# A minibinder interface on a transposase N-terminal domain

The target is a transposase IS111A/IS1328/IS1533 N-terminal domain-containing protein from a Bacteriovoracaceae bacterium; the sequence may represent one domain. Its site is a largely hydrophobic face of β-strands, bordered by charged side chains, loops and a helical segment.

Target sequence: MKYFIGLDAHSSTSTFAVLNEIGECVLRKTVDTSEKNLWHVLESINGERILTLEESTISQWLYLILREKVDRLLVCNPTFCCKKTWCKNRFQRCNSSRK

Starting minibinder, 71 residues: PNYISVKRMVRAMQQKGLSDEMIAQFAFHMLIMNPEDEGEDLFEEDDVRDFLRNNLGLSDSMVDRIISLAQ

Backbone model:
């Protein structure tokens, strides 16, 4: 069984969202950021683990500790955004553009 | 406004043969980067279209087909 796992990791806390292969969200969980806590969540997922995380100041550490706990690991560019709610504070909807 | 579920999108993308990498990027973007989604993980059609076109680089024809299957 494939699981699509998203990880939004920060230095203090990390949030997982897990979809099964038919697109149902089977887990949303926030844990204190530590190797032990991140491993515990991943090990609870019984199947092929396709993990996506955002490139950040801690992404190299995340890669090192998590690479062997997942079947695939994808690192996304953090400037990736949409036009609506998430993106408006980062780039496209700001009235005061920086030049 | 038309809403589309993450579940139906994943199924539509699979039916159109999109890679697991593309599906994973969609799931991450929609579920993790937009935490305001409550309950059934519904998204506005326009936001989904923008992602498919701008972030996955799909043609307008393919975007239309995927959206149609997800509805």
């Amino acid at each position: 069984m494939k699981y699509f796992i998203g990880l939004d990791a920060h230095s203090s806390t990390s949030t997982f969202a897990v979809l099964n292969e038919i697109g149902e969200c089977v887990l949303r969980k926030t844990v204190d950021t530590s190797e032990k806590n991140l491993w515990h969540v991943l090990e609870s997922i019984n199947g092929e683990r396709i993990l996506t995380l955002e490139e950040s100041t801690i992404s190299q550490w995340l890669y090192l500790i998590l690479r062997e706990k997942v079947d695939r690991l994808l690192v996304c560019n953090p400037t990736f955004c949409c036009k609506k709610t998430w993106c408006k504070n980062r780039f496209q909807r700001c009235n005061s553009s920086r030049k | 406004p038309n809403y589309i579920s993450v579940k139906r999108m994943v199924r539509a993308m699979q039916q159109k043969g999109l890679s697991d990498e593309m599906i994973a990027q969609f799931a991450f973007h929609m579920l993790i980067m937009n935490p305001e989604d409550e309950g059934e993980d519904l998204f506005e059609e326009d936001d989904v279209r923008d992602f498919l076109r701008n972030n996955l680089g799909l043609s307008d024809s393919m975007v239309d087909r995927i959206i149609s299957l997800a509805q």

All structures and outcomes here are computed, not measured, and rest on assessments of the predicted interface.

Initially, binder helix 2 lies across the strands, helix 1 meets the target loop around G23, and helix 3 reaches target F80. Each round edits the incumbent, the best design so far. Residues belong to the binder unless identified as the target's.

## Helix 2 and its flanking helices

In round 1, I32L appears to have no effect on predicted binding. I32, on helix 2, rests against target G6, D8 and A17; of these, leucine retains only D8. The pose shifts and A24 gains contact with target F4, which may compensate. The starting design remains the incumbent.

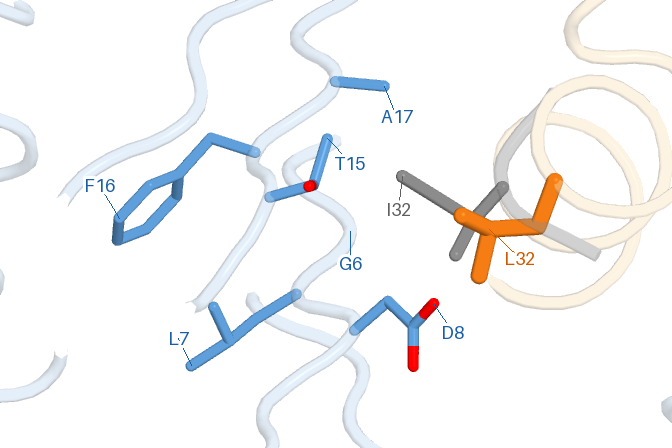
I32L near target G6, D8 and A17, with the old side chain gray, the new one orange and target residues blue. Only one of the repeated predictions is pictured each time, with dashes for its possible hydrogen bonds; the discussion ignores those that don't recur across predictions.

Round 2 sets V6Y/K7V/A27Y against the incumbent, and its predicted binding is far inferior. No reliable pose emerges. Valine cannot preserve the salt bridge from K7 on helix 1 to target E24, and the tyrosines may crowd target L19, which lies beside V6 and A27. These possible causes cannot be separated.

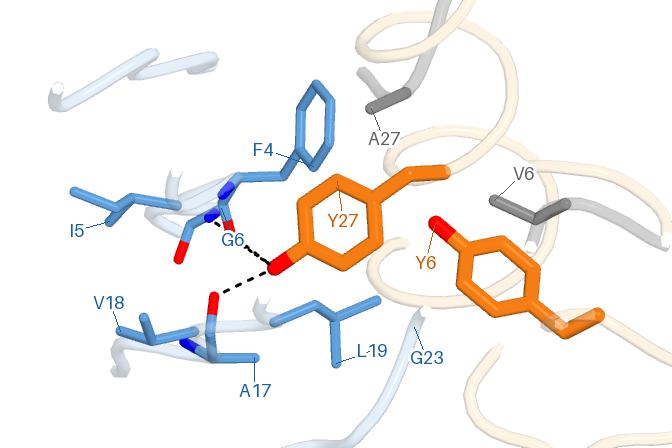
A27Y and V6Y with target F4, A17, L19 and G23.

In round 3, the A24N/Q25Y variant is predicted to lose affinity. Both helix 2 positions previously only graze the target. In a shifted pose, N24 hydrogen-bonds to target T52 and the backbone of target I5 and I50, while Y25 leans on target C76. The new bonds may not repay the cost of stripping water from an amide.

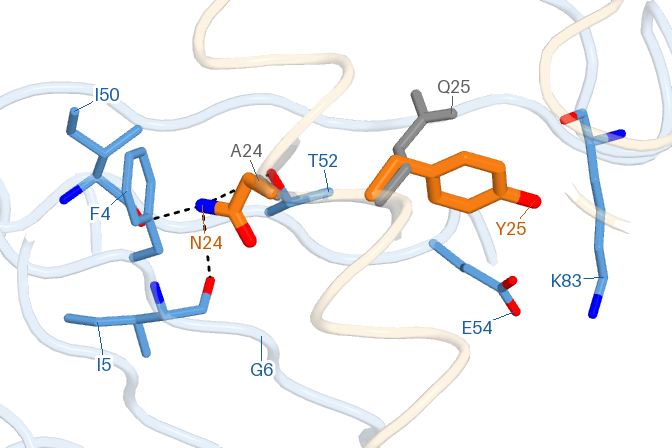
A24N and Q25Y near target I5, I50 and T52, with the old binder superimposed on the new pose.

In round 4, A24M/I32V appears to impair modelled binding. The variant has no dependable placement, so its contacts are unknown. A24 faces target F4, I50, T52 and L74, where a long methionine may not fit, although the shortening of I32 could also contribute.

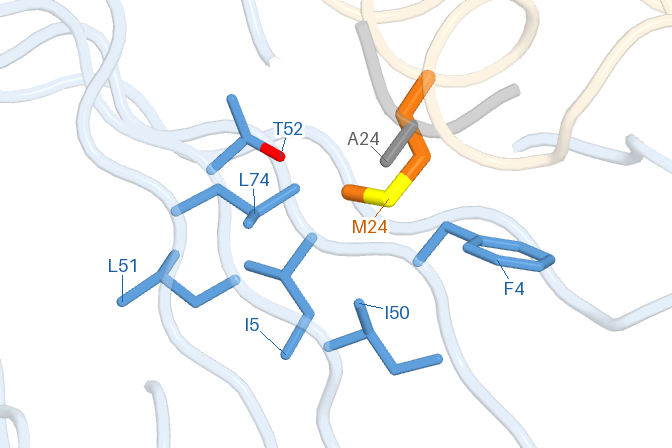
A24M with target F4, I50, T52 and L74.

Round 5 compares M33L with the incumbent and finds their computed binding indistinguishable. M33, on helix 2, only brushes target E54, and leucine makes no lasting contact. Exchanging similar hydrophobic residues at so peripheral a position seems to matter little.

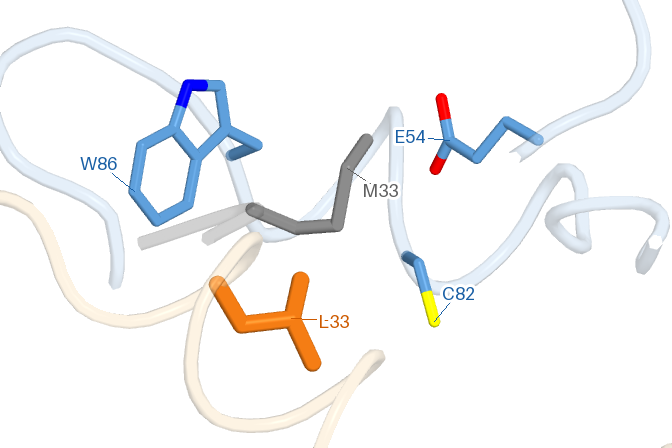
M33L with target E54, C82 and W86.

In round 6, V10R/E21F/N55I, with an edit in each helix, loses predicted affinity. R10 reaches target F4 and bonds to the backbone of target E21, F21 spreads over target I50 and R72 to L74, and I55 adds target W86. However, Q14 loses its own bond to target E21, and K7 its packing against target E24. Disturbing these loop contacts may outweigh the gains.

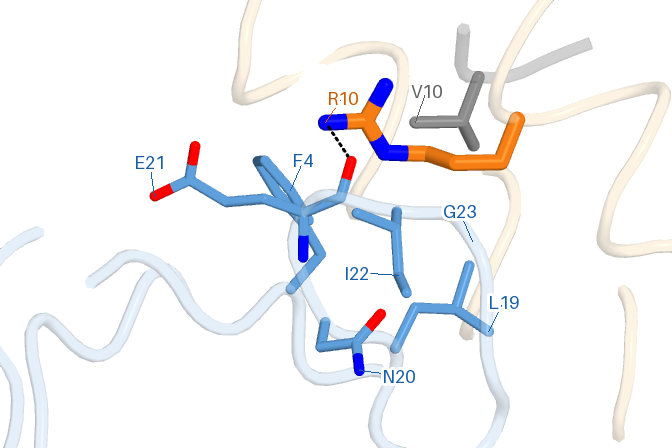
V10R with target F4, E21 and G23.

## The strand surface around target D8

In round 7, I32V alone appears to leave predicted binding unchanged, and it is not retained. Valine preserves the isoleucine's contacts with target G6, D8 and A17. This points to A24M as the likelier liability in round 4.

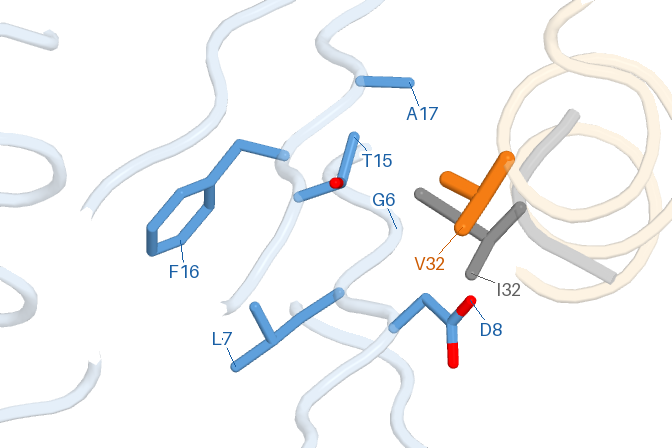
I32V with target G6, D8 and A17.

Round 8 sets I32N against the incumbent, and its modelled binding is superior. Asparagine gives up the isoleucine's packing and only skims target D8 and K83. Elsewhere, K7 gains target I22, A24 gains target I50, and E21 forms a salt bridge with target R72, although that bridge also accompanies the neutral I32V. An amide may suit the charged surroundings of position 32 better than isoleucine, leucine or valine. I32N is carried forward.

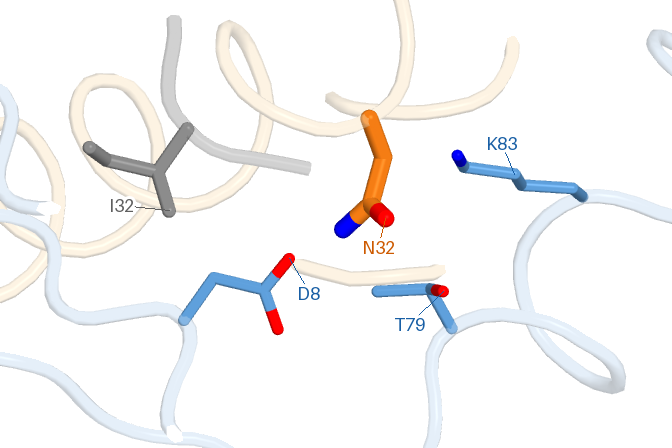
I32N near target D8, T79 and K83, with the old binder superimposed on the new pose.

In round 9, the F28H variant is expected to lose affinity. F28, on helix 2, lies against target L7, D8, T52 and E54. Histidine keeps much of this footprint in a shifted pose and hydrogen-bonds to the backbone of target L7. Burying a polar ring plausibly costs more than the bond returns.

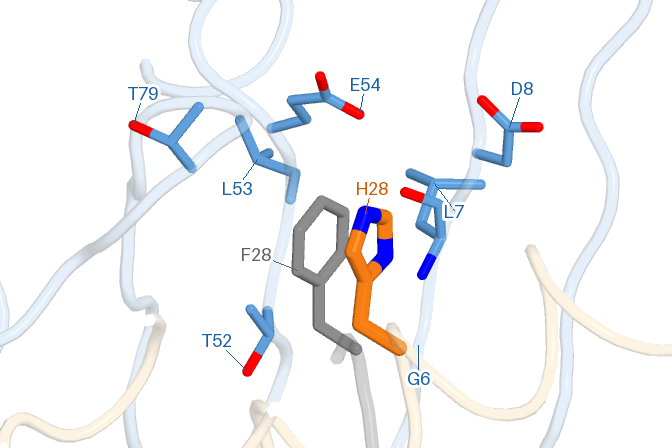
F28H with target G6, L7, T52 and E54.

In round 10, F28H paired with F51W appears to weaken predicted binding. Histidine now bonds to target E54 and the backbone of target T52, while the pose moves and helix 1 loses packing against target L19 and I22. Position 51, on helix 3, has no persistent target contact with either side chain, and tryptophan does not rescue the histidine.

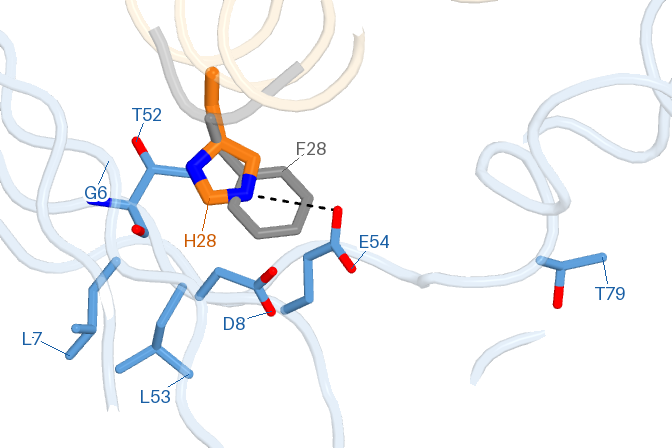
F28H with target L7, T52, L53 and E54.

Round 11 compares D20N/F28L with the incumbent, and its computed binding is far superior. On helix 2, N20 stays against target F4 and I50 but forfeits the aspartate's salt bridges to target K2 and R72. L28 contacts target D8, L53 and E54, leaving target L7 and T52. A smaller, still hydrophobic side chain may seat the helix better, although neither edit is tested alone. Both enter the incumbent.

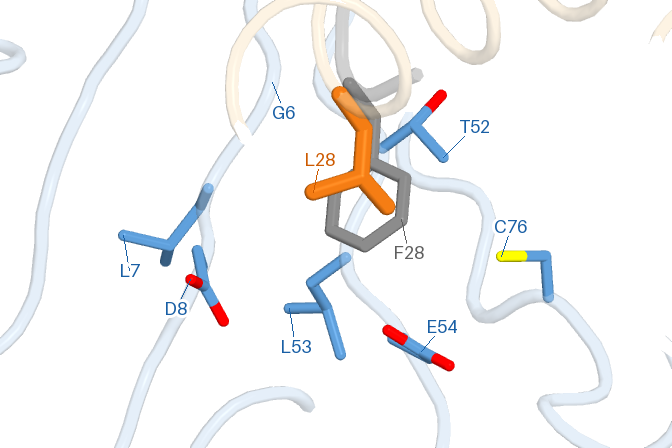
F28L with target D8, T52, L53 and E54.

In round 12, A24S/A27R/L28F suffers a large predicted loss of affinity. No trustworthy pose is obtained. In the incumbent, A24 and A27 touch the hydrophobic target residues I50 and L19, respectively. A hydroxyl and a long, charged side chain probably suit these close contacts poorly, and the returning phenylalanine adds bulk beside them.

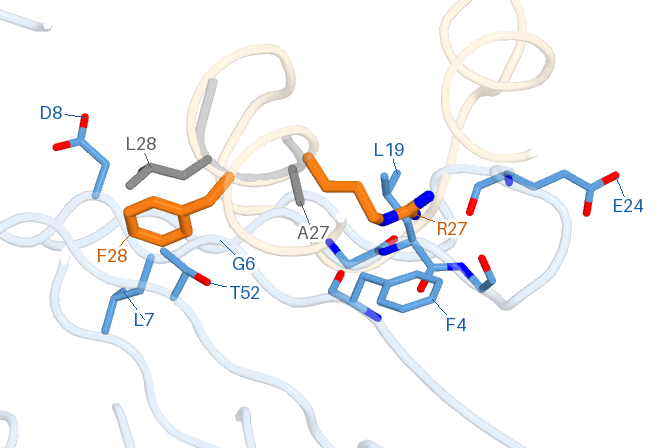
L28F and A27R near target D8, L19 and T52, with the variant superimposed on the earlier design's pose.

## The rim of the site

In round 13, K7N/D37Y/D46E appears to impair computed binding. N7 retains only target G23, losing the salt bridge to target E24, and Y37, in a loop, loses the bridge to target R28. On helix 3, E46 gains a bridge to target R93, which seemingly does not make up for the lost charge pairs.

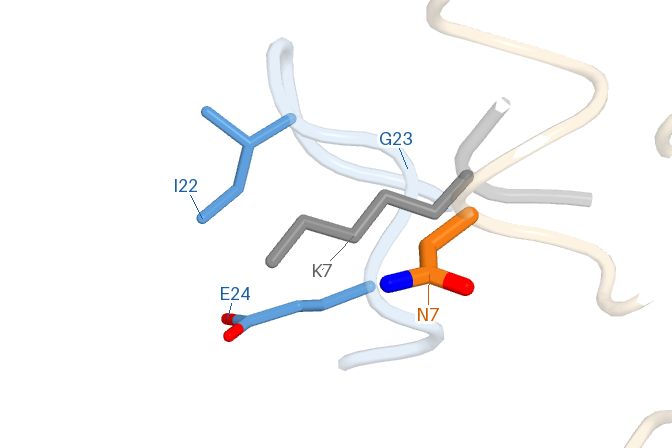
K7N with target I22, G23 and E24.

Round 14 sets N20D/F26L/F51W against the incumbent and finds its predicted binding superior. The restored D20 keeps target F4 and I50 and recovers the salt bridge to target K2, despite lying near the like charge of target E48. Positions 26 and 51 make no stable target contact before or after, so contacts cannot explain any contribution from them. All three edits are carried forward. The reversal at position 20 also suggests that F28L drives the gain in round 11.

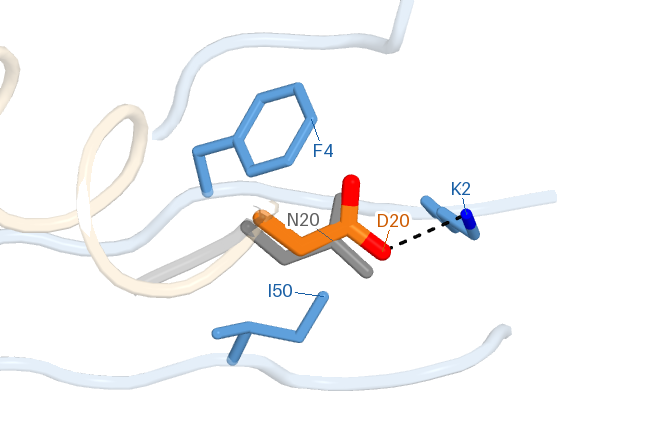
N20D with target K2, F4 and I50.

In round 15, the D20L variant keeps its predicted affinity. Leucine packs against target K2, F4, I50 and R72, giving up both the attraction to target K2 and the repulsion from target E48. These changes may roughly cancel, and D20 stays.

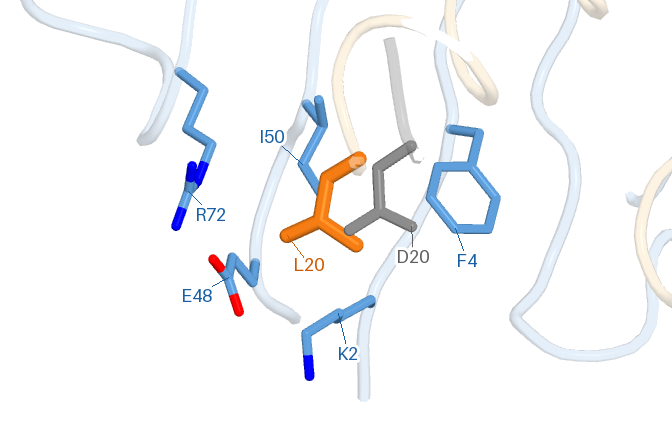
D20L with target K2, F4, E48, I50 and R72.

## The strand face and its neighboring contacts

In round 16, Q25N appears to make no difference to modelled binding. Either amide reaches target T52 from helix 2, suggesting that glutamine's extra length is dispensable. The incumbent is unchanged.

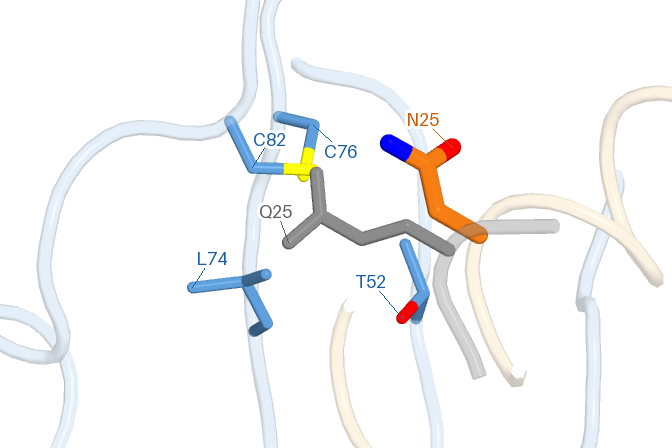
Q25N with target T52, L74 and C76.

Round 17 compares N54V with the incumbent, and their predicted binding is indistinguishable. Asparagine and valine both rest on target F80 from helix 3. Greater hydrophobicity brings no evident benefit at this contact, and N54 stays.

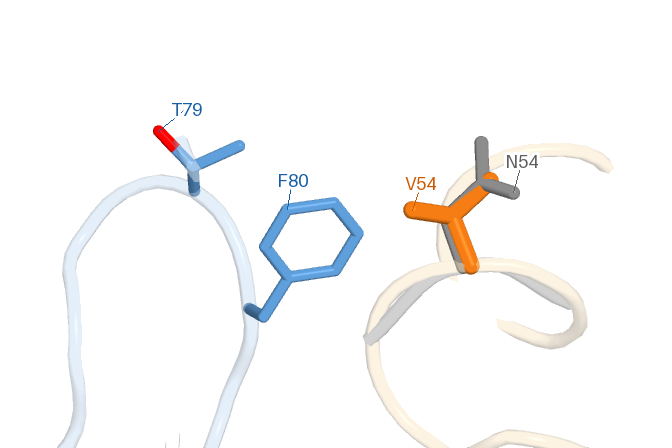
N54V near target T79 and F80, with the old binder superimposed on the new pose.

In round 18, V10H/L28Q is predicted to lose affinity sharply. H10 extends beyond target G23 to target F4, E21 and I22 and bonds to the backbone of target N20. Q28 bonds to the backbone of target L7 but loses leucine's packing against target D8 and L53. The result echoes the apparent cost of a polar residue at position 28, though V10H may share responsibility.

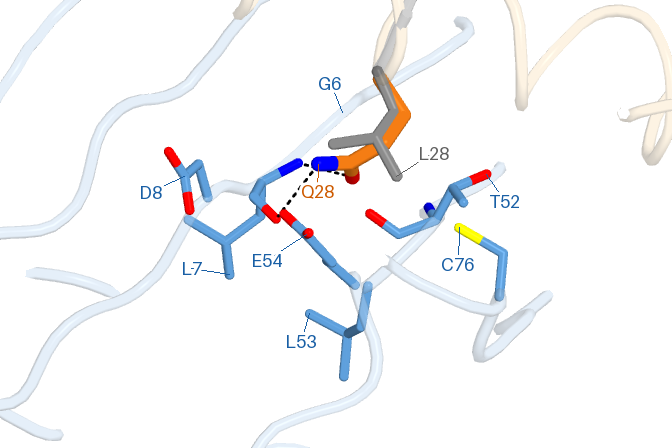
L28Q with target L7, D8, T52, L53 and E54.

In round 19, V10N/D20S/D37Y appears to impair predicted binding severely. S20 replaces the salt bridge to target K2 with a hydrogen bond, and Y37 touches target R28 without pairing its charge. N10 bonds to the backbone of target N20, while K7 loses its bridge to target E24. Since position 20 tolerates uncharged residues in other rounds, the changes at positions 10 and 37 are the likelier causes.

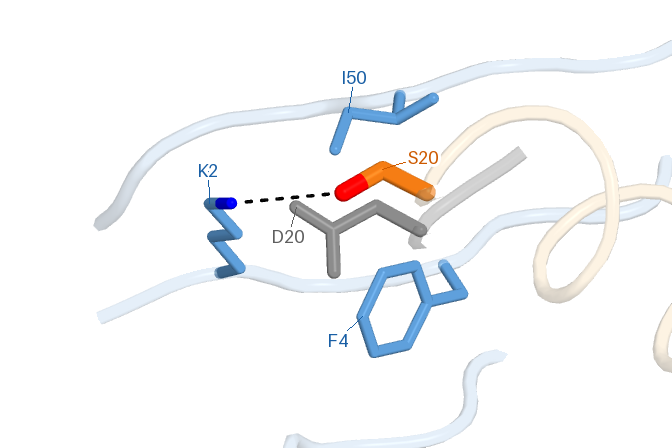
D20S with target K2, F4 and I50.

## The interface as a whole

The best design is the incumbent from round 14. It differs from the start by F26L, F28L, I32N and F51W, with far better predicted binding and a confidently modelled interface.

Final sequence: PNYISVKRMVRAMQQKGLSDEMIAQLALHMLNMNPEDEGEDLFEEDDVRDWLRNNLGLSDSMVDRIISLAQ

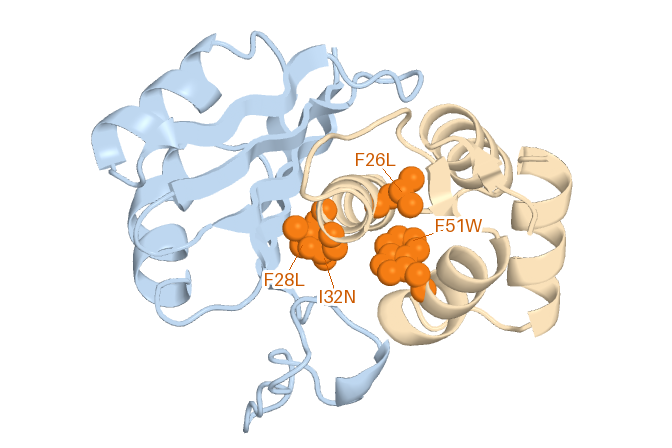
The final complex, with the target pale blue, the binder pale orange and side chains that differ from the start as orange spheres.

The predictions favor a helix 2 that presents compact hydrophobic side chains to the strands: I23 and A24 against target F4, A27 and M30 against target L19, L28 against target L53 and its acidic neighbors, and L31 against target A17. Leucine is the preferred residue tried at position 28, and asparagine at position 32, beside target D8. Position 20 accepts aspartate or leucine against target F4 and I50, and positions 25, 33 and 54 tolerate modest substitutions.

At the rim, the favored design pairs K7 with target E24, E21 with target R72, and D37 and D41 with target R28, while V10 sits against target G23.

The predictions disfavor polar residues at position 28. They also disfavor larger or more polar residues at positions 10, 24 and 27 and removal of the charges at positions 7 and 37, although that evidence comes from combined edits. Added hydrogen bonds to the target backbone repeatedly accompany weaker predicted binding, so they appear a poor substitute for close hydrophobic fit and complementary charge.